The starting design is a 63-residue minibinder that lies across a DUF4265 domain-containing protein from Acinetobacter, touching it with three helices and an extended loop. All structures and binding outcomes here come from computation, not experiment.

Target sequence: MGRSLNVLNIYAGKTSSGNTKAEEVLVEDIDVNIYKLLSAPGLALNLAKGDIFKFFNSGEPVKVIHRGGNFNIHIYEANLTLEDYEDFKNELLDYLEGTIDGLSGNNMAITVPSTQGIQRVNSFFINFSEISGNSWAFTNIYKNYEDFDDETLLGWWDKKC

Starting binder: RRYEGMTPEQRILTGEAARARREERFRLRREILEESDEDSVVFFLEGAGAEDVEAYDAYRRRR

Backbone model:
């Protein structure tokens, strides 16, 4: 096998009492403490499939050093029948070249190439959310996800001048 | 709060509707973190691609 695969427990967030939680993710080893993410995480923020990042320990967020060009979208409470899930999966692939990378109960982590255009991607998930009644969000486009008044966009997806 | 001069895409990603969506997602994510008894949460690698799922399963079996 030409790939050096590993599993890391990366910082996923904190509970309301301040306890740190980690998330298990599949990565490719790149260099000492440097990894490439192979799937969208379901809880960790500001990280997406294809990102190259530094990892030291699960007590603090990973440090992205090179973005891989994918949006990470989380859907919560997607209470779908198997048929509806398969229909969504196919539509996501056909329309956005998107994949469902992670699944935990009714929660999904989704990868979409940013070359699809953020407005087009946004419209797709707004429409899905209105039909299905679930919550969704981009998870790697804002600088500060824990301060909702901070609307600063990272902007990495806009490579045009 | 100002967003004049932003692209149309940036305008749809800021403002009260976008903020409300971020707040709801944060709350739902917090609930998942609170519900877990373990220090580490696992999302099953379902749709990343059959080869990545196979590699992950094989890795876990070798441990």
């Amino acid at each position: 096998m030409g790939r050096s695969l590993n599993v890391l427990n990366i910082y996923a967030g904190k509970t309301s009492s301040g306890n740190t939680k980690a998330e298990e993710v599949l990565v490719e080893d790149i260099d000492v403490n440097i990894y490439k993410l192979l799937s969208a995480p379901g809880l960790a923020l500001n990280l997406a499939k294809g990102d190259i990042f530094k990892f030291f320990n699960s007590g603090e967020p990973v440090k992205v050093i090179h973005r891989g060009g994918n949006f990470n979208i989380h859907i919560y409470e997607a209470n779908l029948t198997l048929e509806d899930y398969e229909d969504f999966k196919n539509e996501l692939l056909d329309y956005l070249e998107g994949t469902i990378d992670g699944l935990s109960g009714n929660n999904m982590a989704i990868t979409v190439p940013s070359t699809q255009g953020i407005q087009r991607v946004n419209s797709f998930f707004i429409n899905f959310s209105e039909i299905s009644g679930n919550s969704w969000a981009f998870t790697n486009i804002y600088k500060n996800y824990e301060d909702f008044d901070d609307e600063t966009l990272l902007g990495w997806w806009d490579k045009k001048c | 709060r100002r967003y004049e001069g932003m692209t149309p895409e940036q305008r749809i990603l800021t403002g009260e509707a976008a903020r409300a969506r971020r707040e709801e997602r944060f709350r739902l994510r917090r609930e998942i973190l609170e519900e877990s008894d373990e220090d580490s949460v696992v999302f099953f690698l379902e749709g990343a691609g059959a080869e990545d799922v196979e590699a992950y399963d094989a890795y876990r079996r070798r441990r």

The binder's first helix sets L13 among target I118, F138, I141 and L153. Its second, rich in arginine, runs from target F148 past Y76 to S16. The loop then pairs backbone to backbone with two target strands and rests F43 against target L43 and L103. The third helix covers target L5, V7 and L26. Each design modifies the template, the best variant so far, which is initially this sequence.

R22A/E34F is expected to be a weaker binder. In the template, R22 lies against target Y142 and F148 and hydrogen-bonds to the backbone of their loop, while E34 hydrogen-bonds to target S16. The variant cannot be placed on the target with confidence, so its contacts are unknown, and the pair does not reveal which change is responsible.

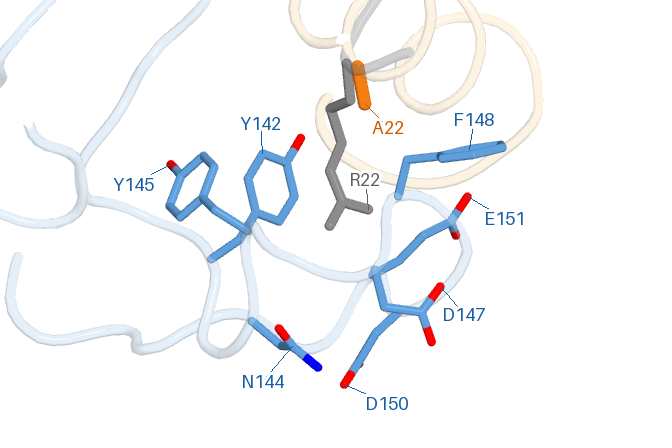
R22A near target Y142, N144, F148 and D150, with the old side chain gray, the new one orange and target residues blue. These views use one predicted model apiece and draw its polar contacts as dashes; the text counts only contacts that most of the models share.

T14L leaves predicted binding about the same. Just after the first helix, leucine keeps threonine's contact with target E151 and also reaches L153. Binder G15, however, loses its backbone hydrogen bond to target E151, and R22 rearranges its own bonds. Gains and losses may cancel, and the template stands.

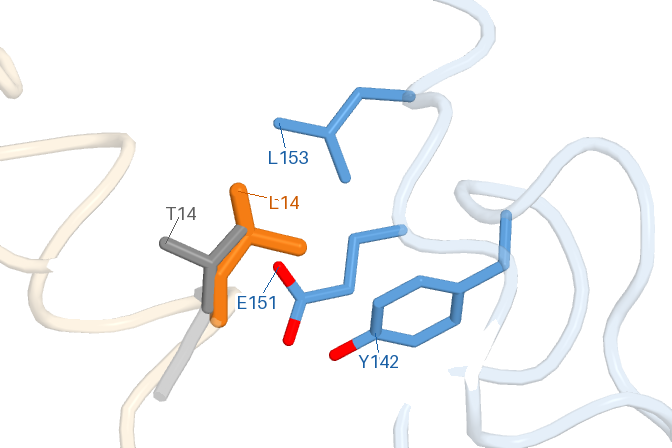
T14L beside target Y142, E151 and L153.

With F26R/D52E, a stronger binder is expected. In the second helix, arginine preserves phenylalanine's packing against target F148 and adds a hydrogen bond to the backbone of target E146. A positive side chain plausibly suits this acidic loop. In the third helix, position 52 trades a salt bridge with target R3 for contact with target L26, and neighbouring binder E51 meets target L5. Neither change can be credited alone, and both enter the template.

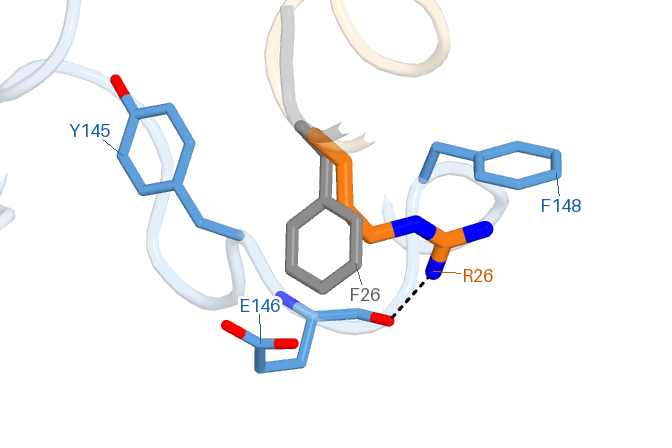
F26R with target Y145, E146 and F148.

The charge reversal E38K makes no appreciable difference to the prediction. This binder loop residue hydrogen-bonds to target K21 through its backbone, which it does with either side chain. E38 is retained.

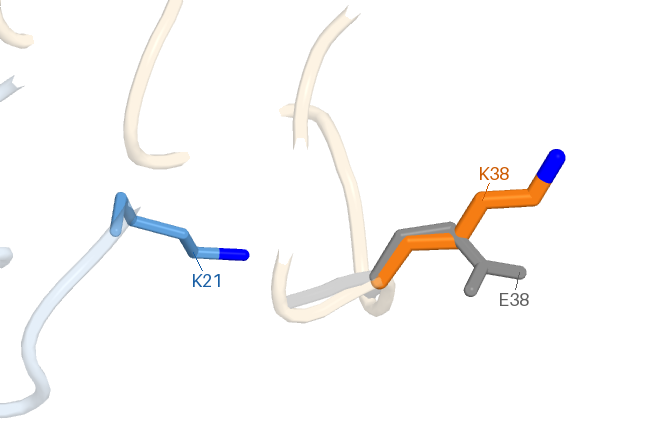
E38K next to target K21.

R22M is expected to bind about as well as the template. Methionine gives up the hydrogen bonds to the backbone of target N144 and D150, keeps contact with target Y142, and exchanges F148 for Y145 as its other aromatic partner. Packing a flexible nonpolar chain against these tyrosines may compensate for the polar losses. Arginine stays, although its hydrogen bonds appear dispensable.

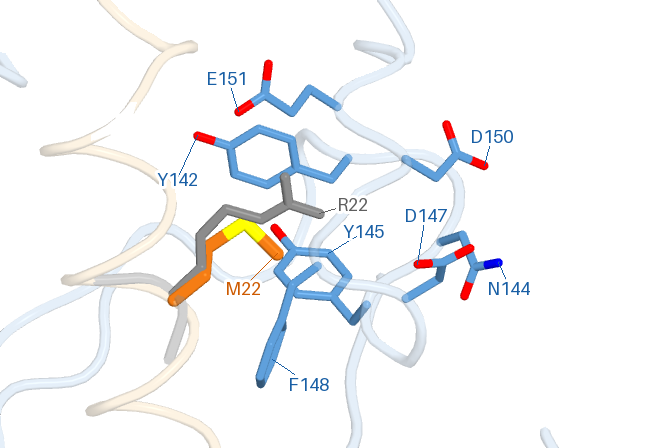
R22M among target Y142, N144, Y145, F148 and D150.

For R21F, modelled binding is essentially unchanged. The ring, on the second helix, lies against target W136 as arginine does and extends to A137. Meanwhile the first helix loses contact with target Q119 and F138, which may offset the added packing. The change is not carried forward.

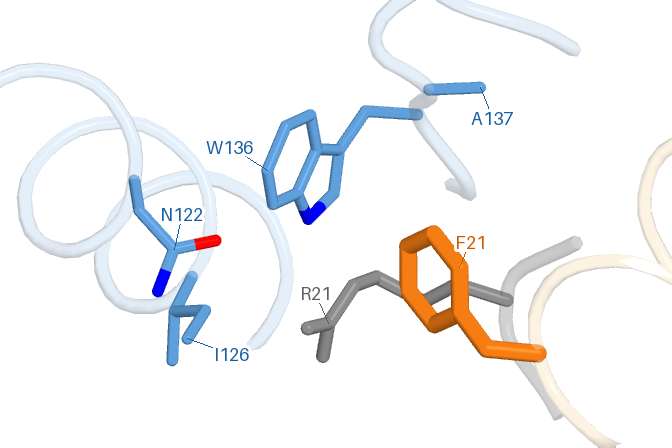
R21F near target W136 and A137.

A weaker binder is expected from E24H/S40M, so the template is kept. Histidine at binder position 24 turns a glancing approach to target S135 into real contact. In the loop, the small S40 sits by target A22, whereas methionine lies against target E24, and binder V41 loses its backbone pairing with that same residue. The larger side chain may disturb the strand pairing, though the two changes are not tested separately.

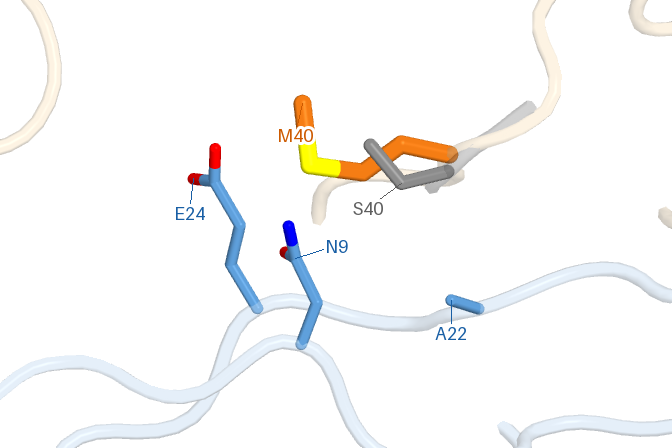
S40M with target N9, A22 and E24.

D37A is predicted to be neutral and is not adopted. Both aspartate and alanine at this loop position only graze target K21, so removing the carboxylate presumably costs the interface little.

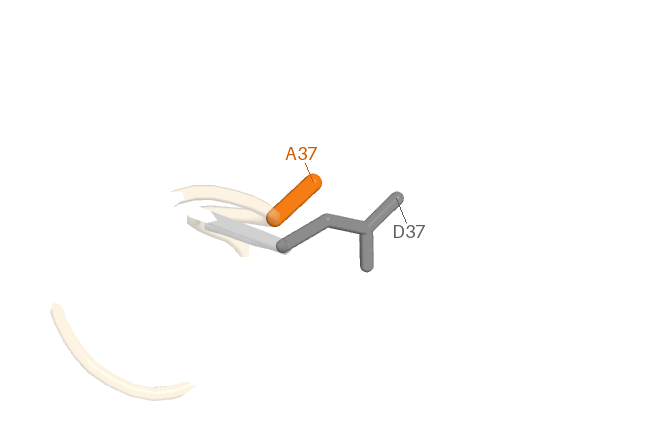
D37A, with no target residue near enough to be drawn.

I12L/R25F is expected to be neither stronger nor weaker. Leucine in the first helix meets target Q119 and N122 just as isoleucine does. In the second, phenylalanine keeps arginine's contacts with target L45, Y76 and A137 and adds H74 and T139, while binder R26 gains a salt bridge to target E146. The contacts do not explain why these additions bring no benefit. The template remains as it is.

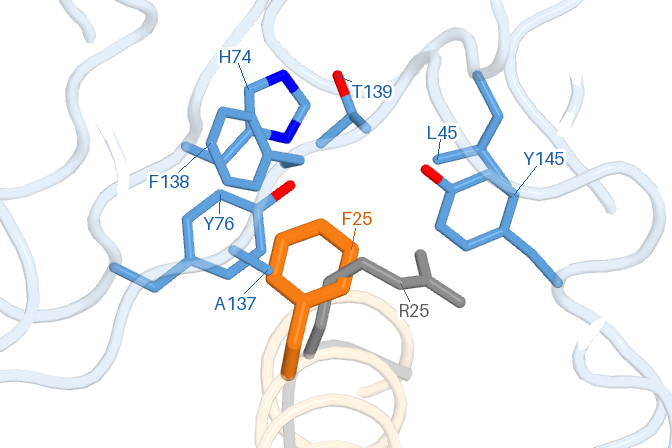
R25F against target L45, H74, Y76, A137 and T139.

R22Y/E34Y yields what is expected to be a weaker binder, and is set aside. Binder Y22 touches target Y145 but lacks arginine's hydrogen bonds and its packing with target Y142 and F148. At the end of the same helix, Y34 rests on target T15 and S16 without the hydrogen bonds glutamate makes. Since position 22 tolerates methionine, suspicion falls on position 34, although a rigid ring at 22 could carry its own cost.

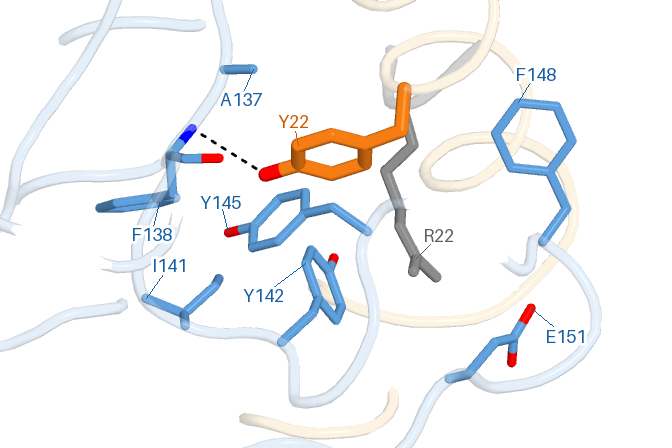
R22Y near target Y142, Y145 and F148.

E34I alone is also expected to be a weaker binder. Glutamate lies against target T15 and hydrogen-bonds to both the backbone and the side chain of target S16. Isoleucine scarcely reaches that serine, and binder L33 slips away from target G13. A carboxylate can accept bonds from an amide and a hydroxyl together, so E34 probably fastens this end of the helix. Its loss may also contribute in both double changes that replace it, and the template keeps it.

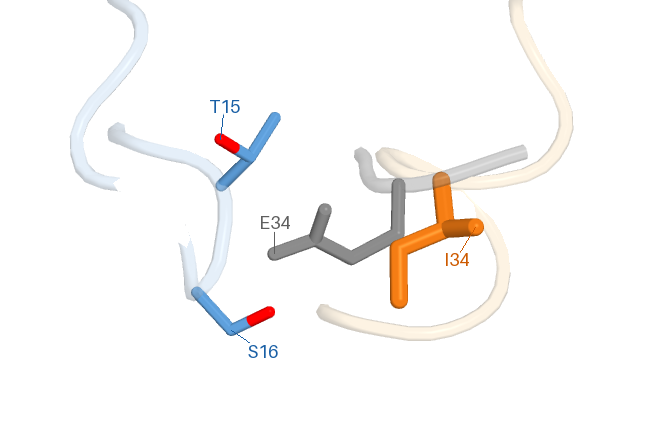
E34I beside target T15 and S16.

R29H is expected to give a stronger binder. From the second helix, histidine hydrogen-bonds to the backbone of target A12 and L43 as arginine does, but its packing shifts from target L45 to L43. The compact ring may satisfy the same partners with less flexibility to lose on binding. Nearby, binder R26 gains a salt bridge with target E146, and R21 reaches target A137. This design becomes the template.

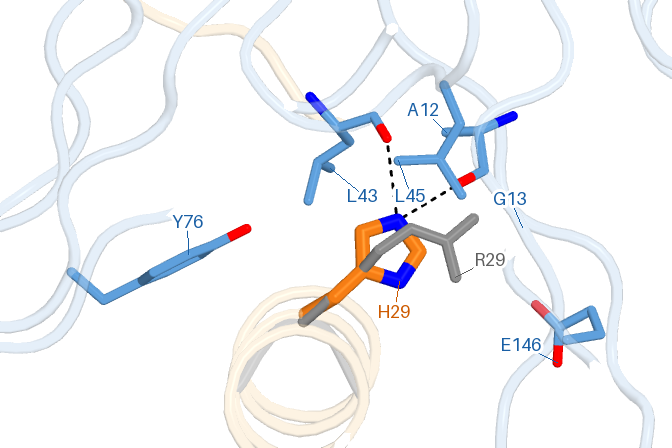
R29H among target A12, L43 and L45.

E46D/R63W is predicted to bind more weakly. In the loop, aspartate retains glutamate's hydrogen bond to target Y85 and salt bridge to K89, but loses contact with target I100 and backbone pairing with D101. At the binder's C-terminus, tryptophan finds no stable partner in place of arginine's salt bridge to target E24. Either loss could account for the result, and neither change is kept.

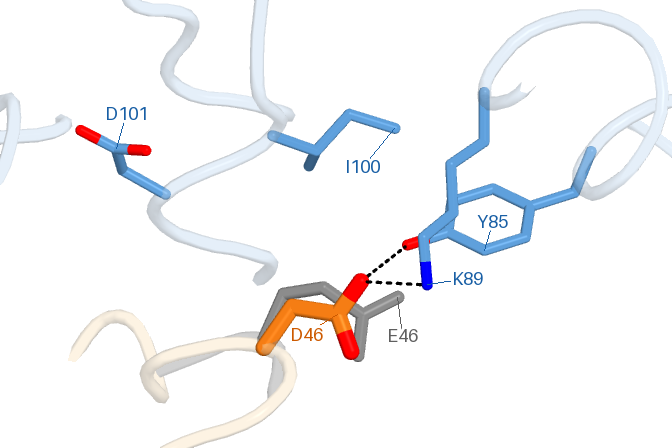
E46D with target Y85, K89, I100 and D101.

F44E/Y56W is expected to be a stronger binder. Loop position 44 pairs with target L103 through its backbone both before and after. In the third helix, tryptophan keeps tyrosine's contacts with target V7 and L26 and spreads over E24 and V25. Binder E46 also shifts, leaving target Y85 and K89 to lie along D101, G102 and L103. The broader ring is an attractive explanation, but its effect is not isolated. Both changes pass into the template.

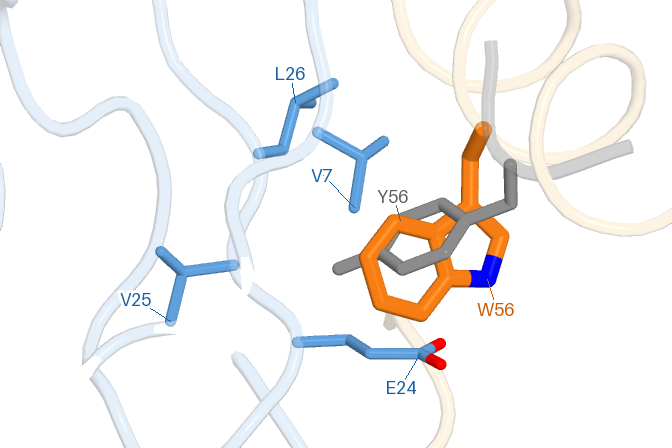
Y56W over target V7, E24, V25 and L26.

Expected binding holds level with V41I/Y59L. Isoleucine preserves the loop's backbone pairing with target A22 and E24 and its contact with L43, while also touching target K21. In the third helix, leucine stays on target V7 and swaps E24 for N6. Binder L33 and L45 lose contacts, perhaps balancing the gains, and the template is unaltered.

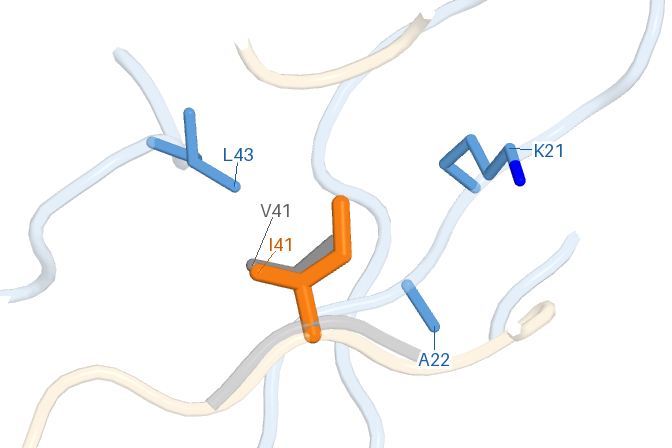
V41I near target K21, A22 and L43.

E23A/R25M is likewise predicted to match the template and does not replace it. In the second helix, alanine still touches target F148, as glutamate does. Methionine keeps target Y76 and A137 but exchanges L45 and Y145 for H74, S135 and W136. Together with the phenylalanine variant, this suggests that position 25 supplies packing surface and need not be charged.

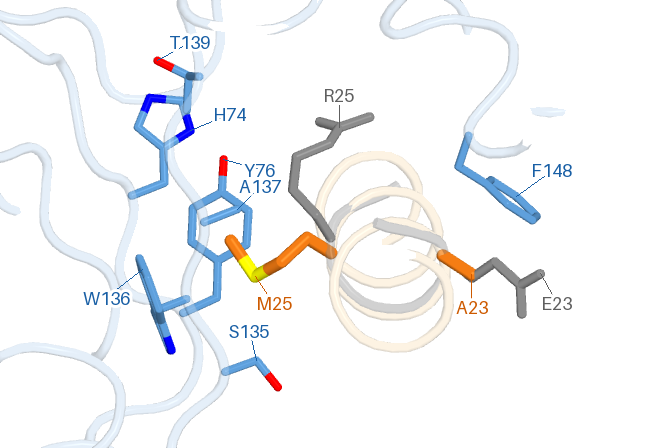
R25M and E23A with target H74, Y76, W136, A137 and F148.

The best design overall carries F26R/R29H/F44E/D52E/Y56W. Its interface is modelled with confidence, and it is expected to be a far stronger binder than the start.

Final binder: RRYEGMTPEQRILTGEAARARREERRRLHREILEESDEDSVVFELEGAGAEEVEAWDAYRRRR

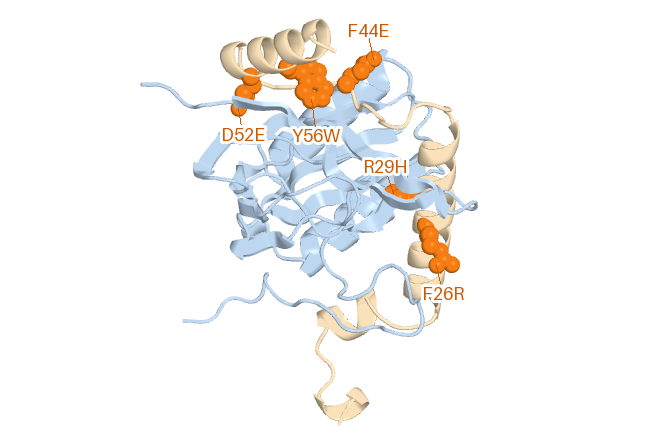
The whole final complex, with the target pale blue, the binder pale orange and side chains that differ from the start as orange spheres.

The predictions favor a binder whose second helix offers well-placed polar groups to the target's loops. The clearest evidence, from single changes, supports glutamate at 34 for target S16 and histidine at 29 for the backbone of target A12 and L43. Arginine at 26 beside target E146 and tryptophan at 56 over target V7 and L26 are also favored, though only as tested together with binder E52 and E44, respectively. Binder L13, I32, L33 and F43 provide nonpolar packing in both the starting and final models, but are never varied.

The predictions also favor preserving the binder loop's backbone pairing through positions 41, 44 and 46. Weaker predicted binding accompanies a bulky residue at 40, a shortened one at 46 and loss of arginine at 63, each within a double change, so these call for caution. Nonpolar or aromatic replacements for E34 are the plainest thing to avoid. Binder positions 12, 14, 21, 23, 25, 37, 38, 41 and 59 accept the substitutions tried, and 22 accepts methionine, but added packing at these sites brings no predicted gain.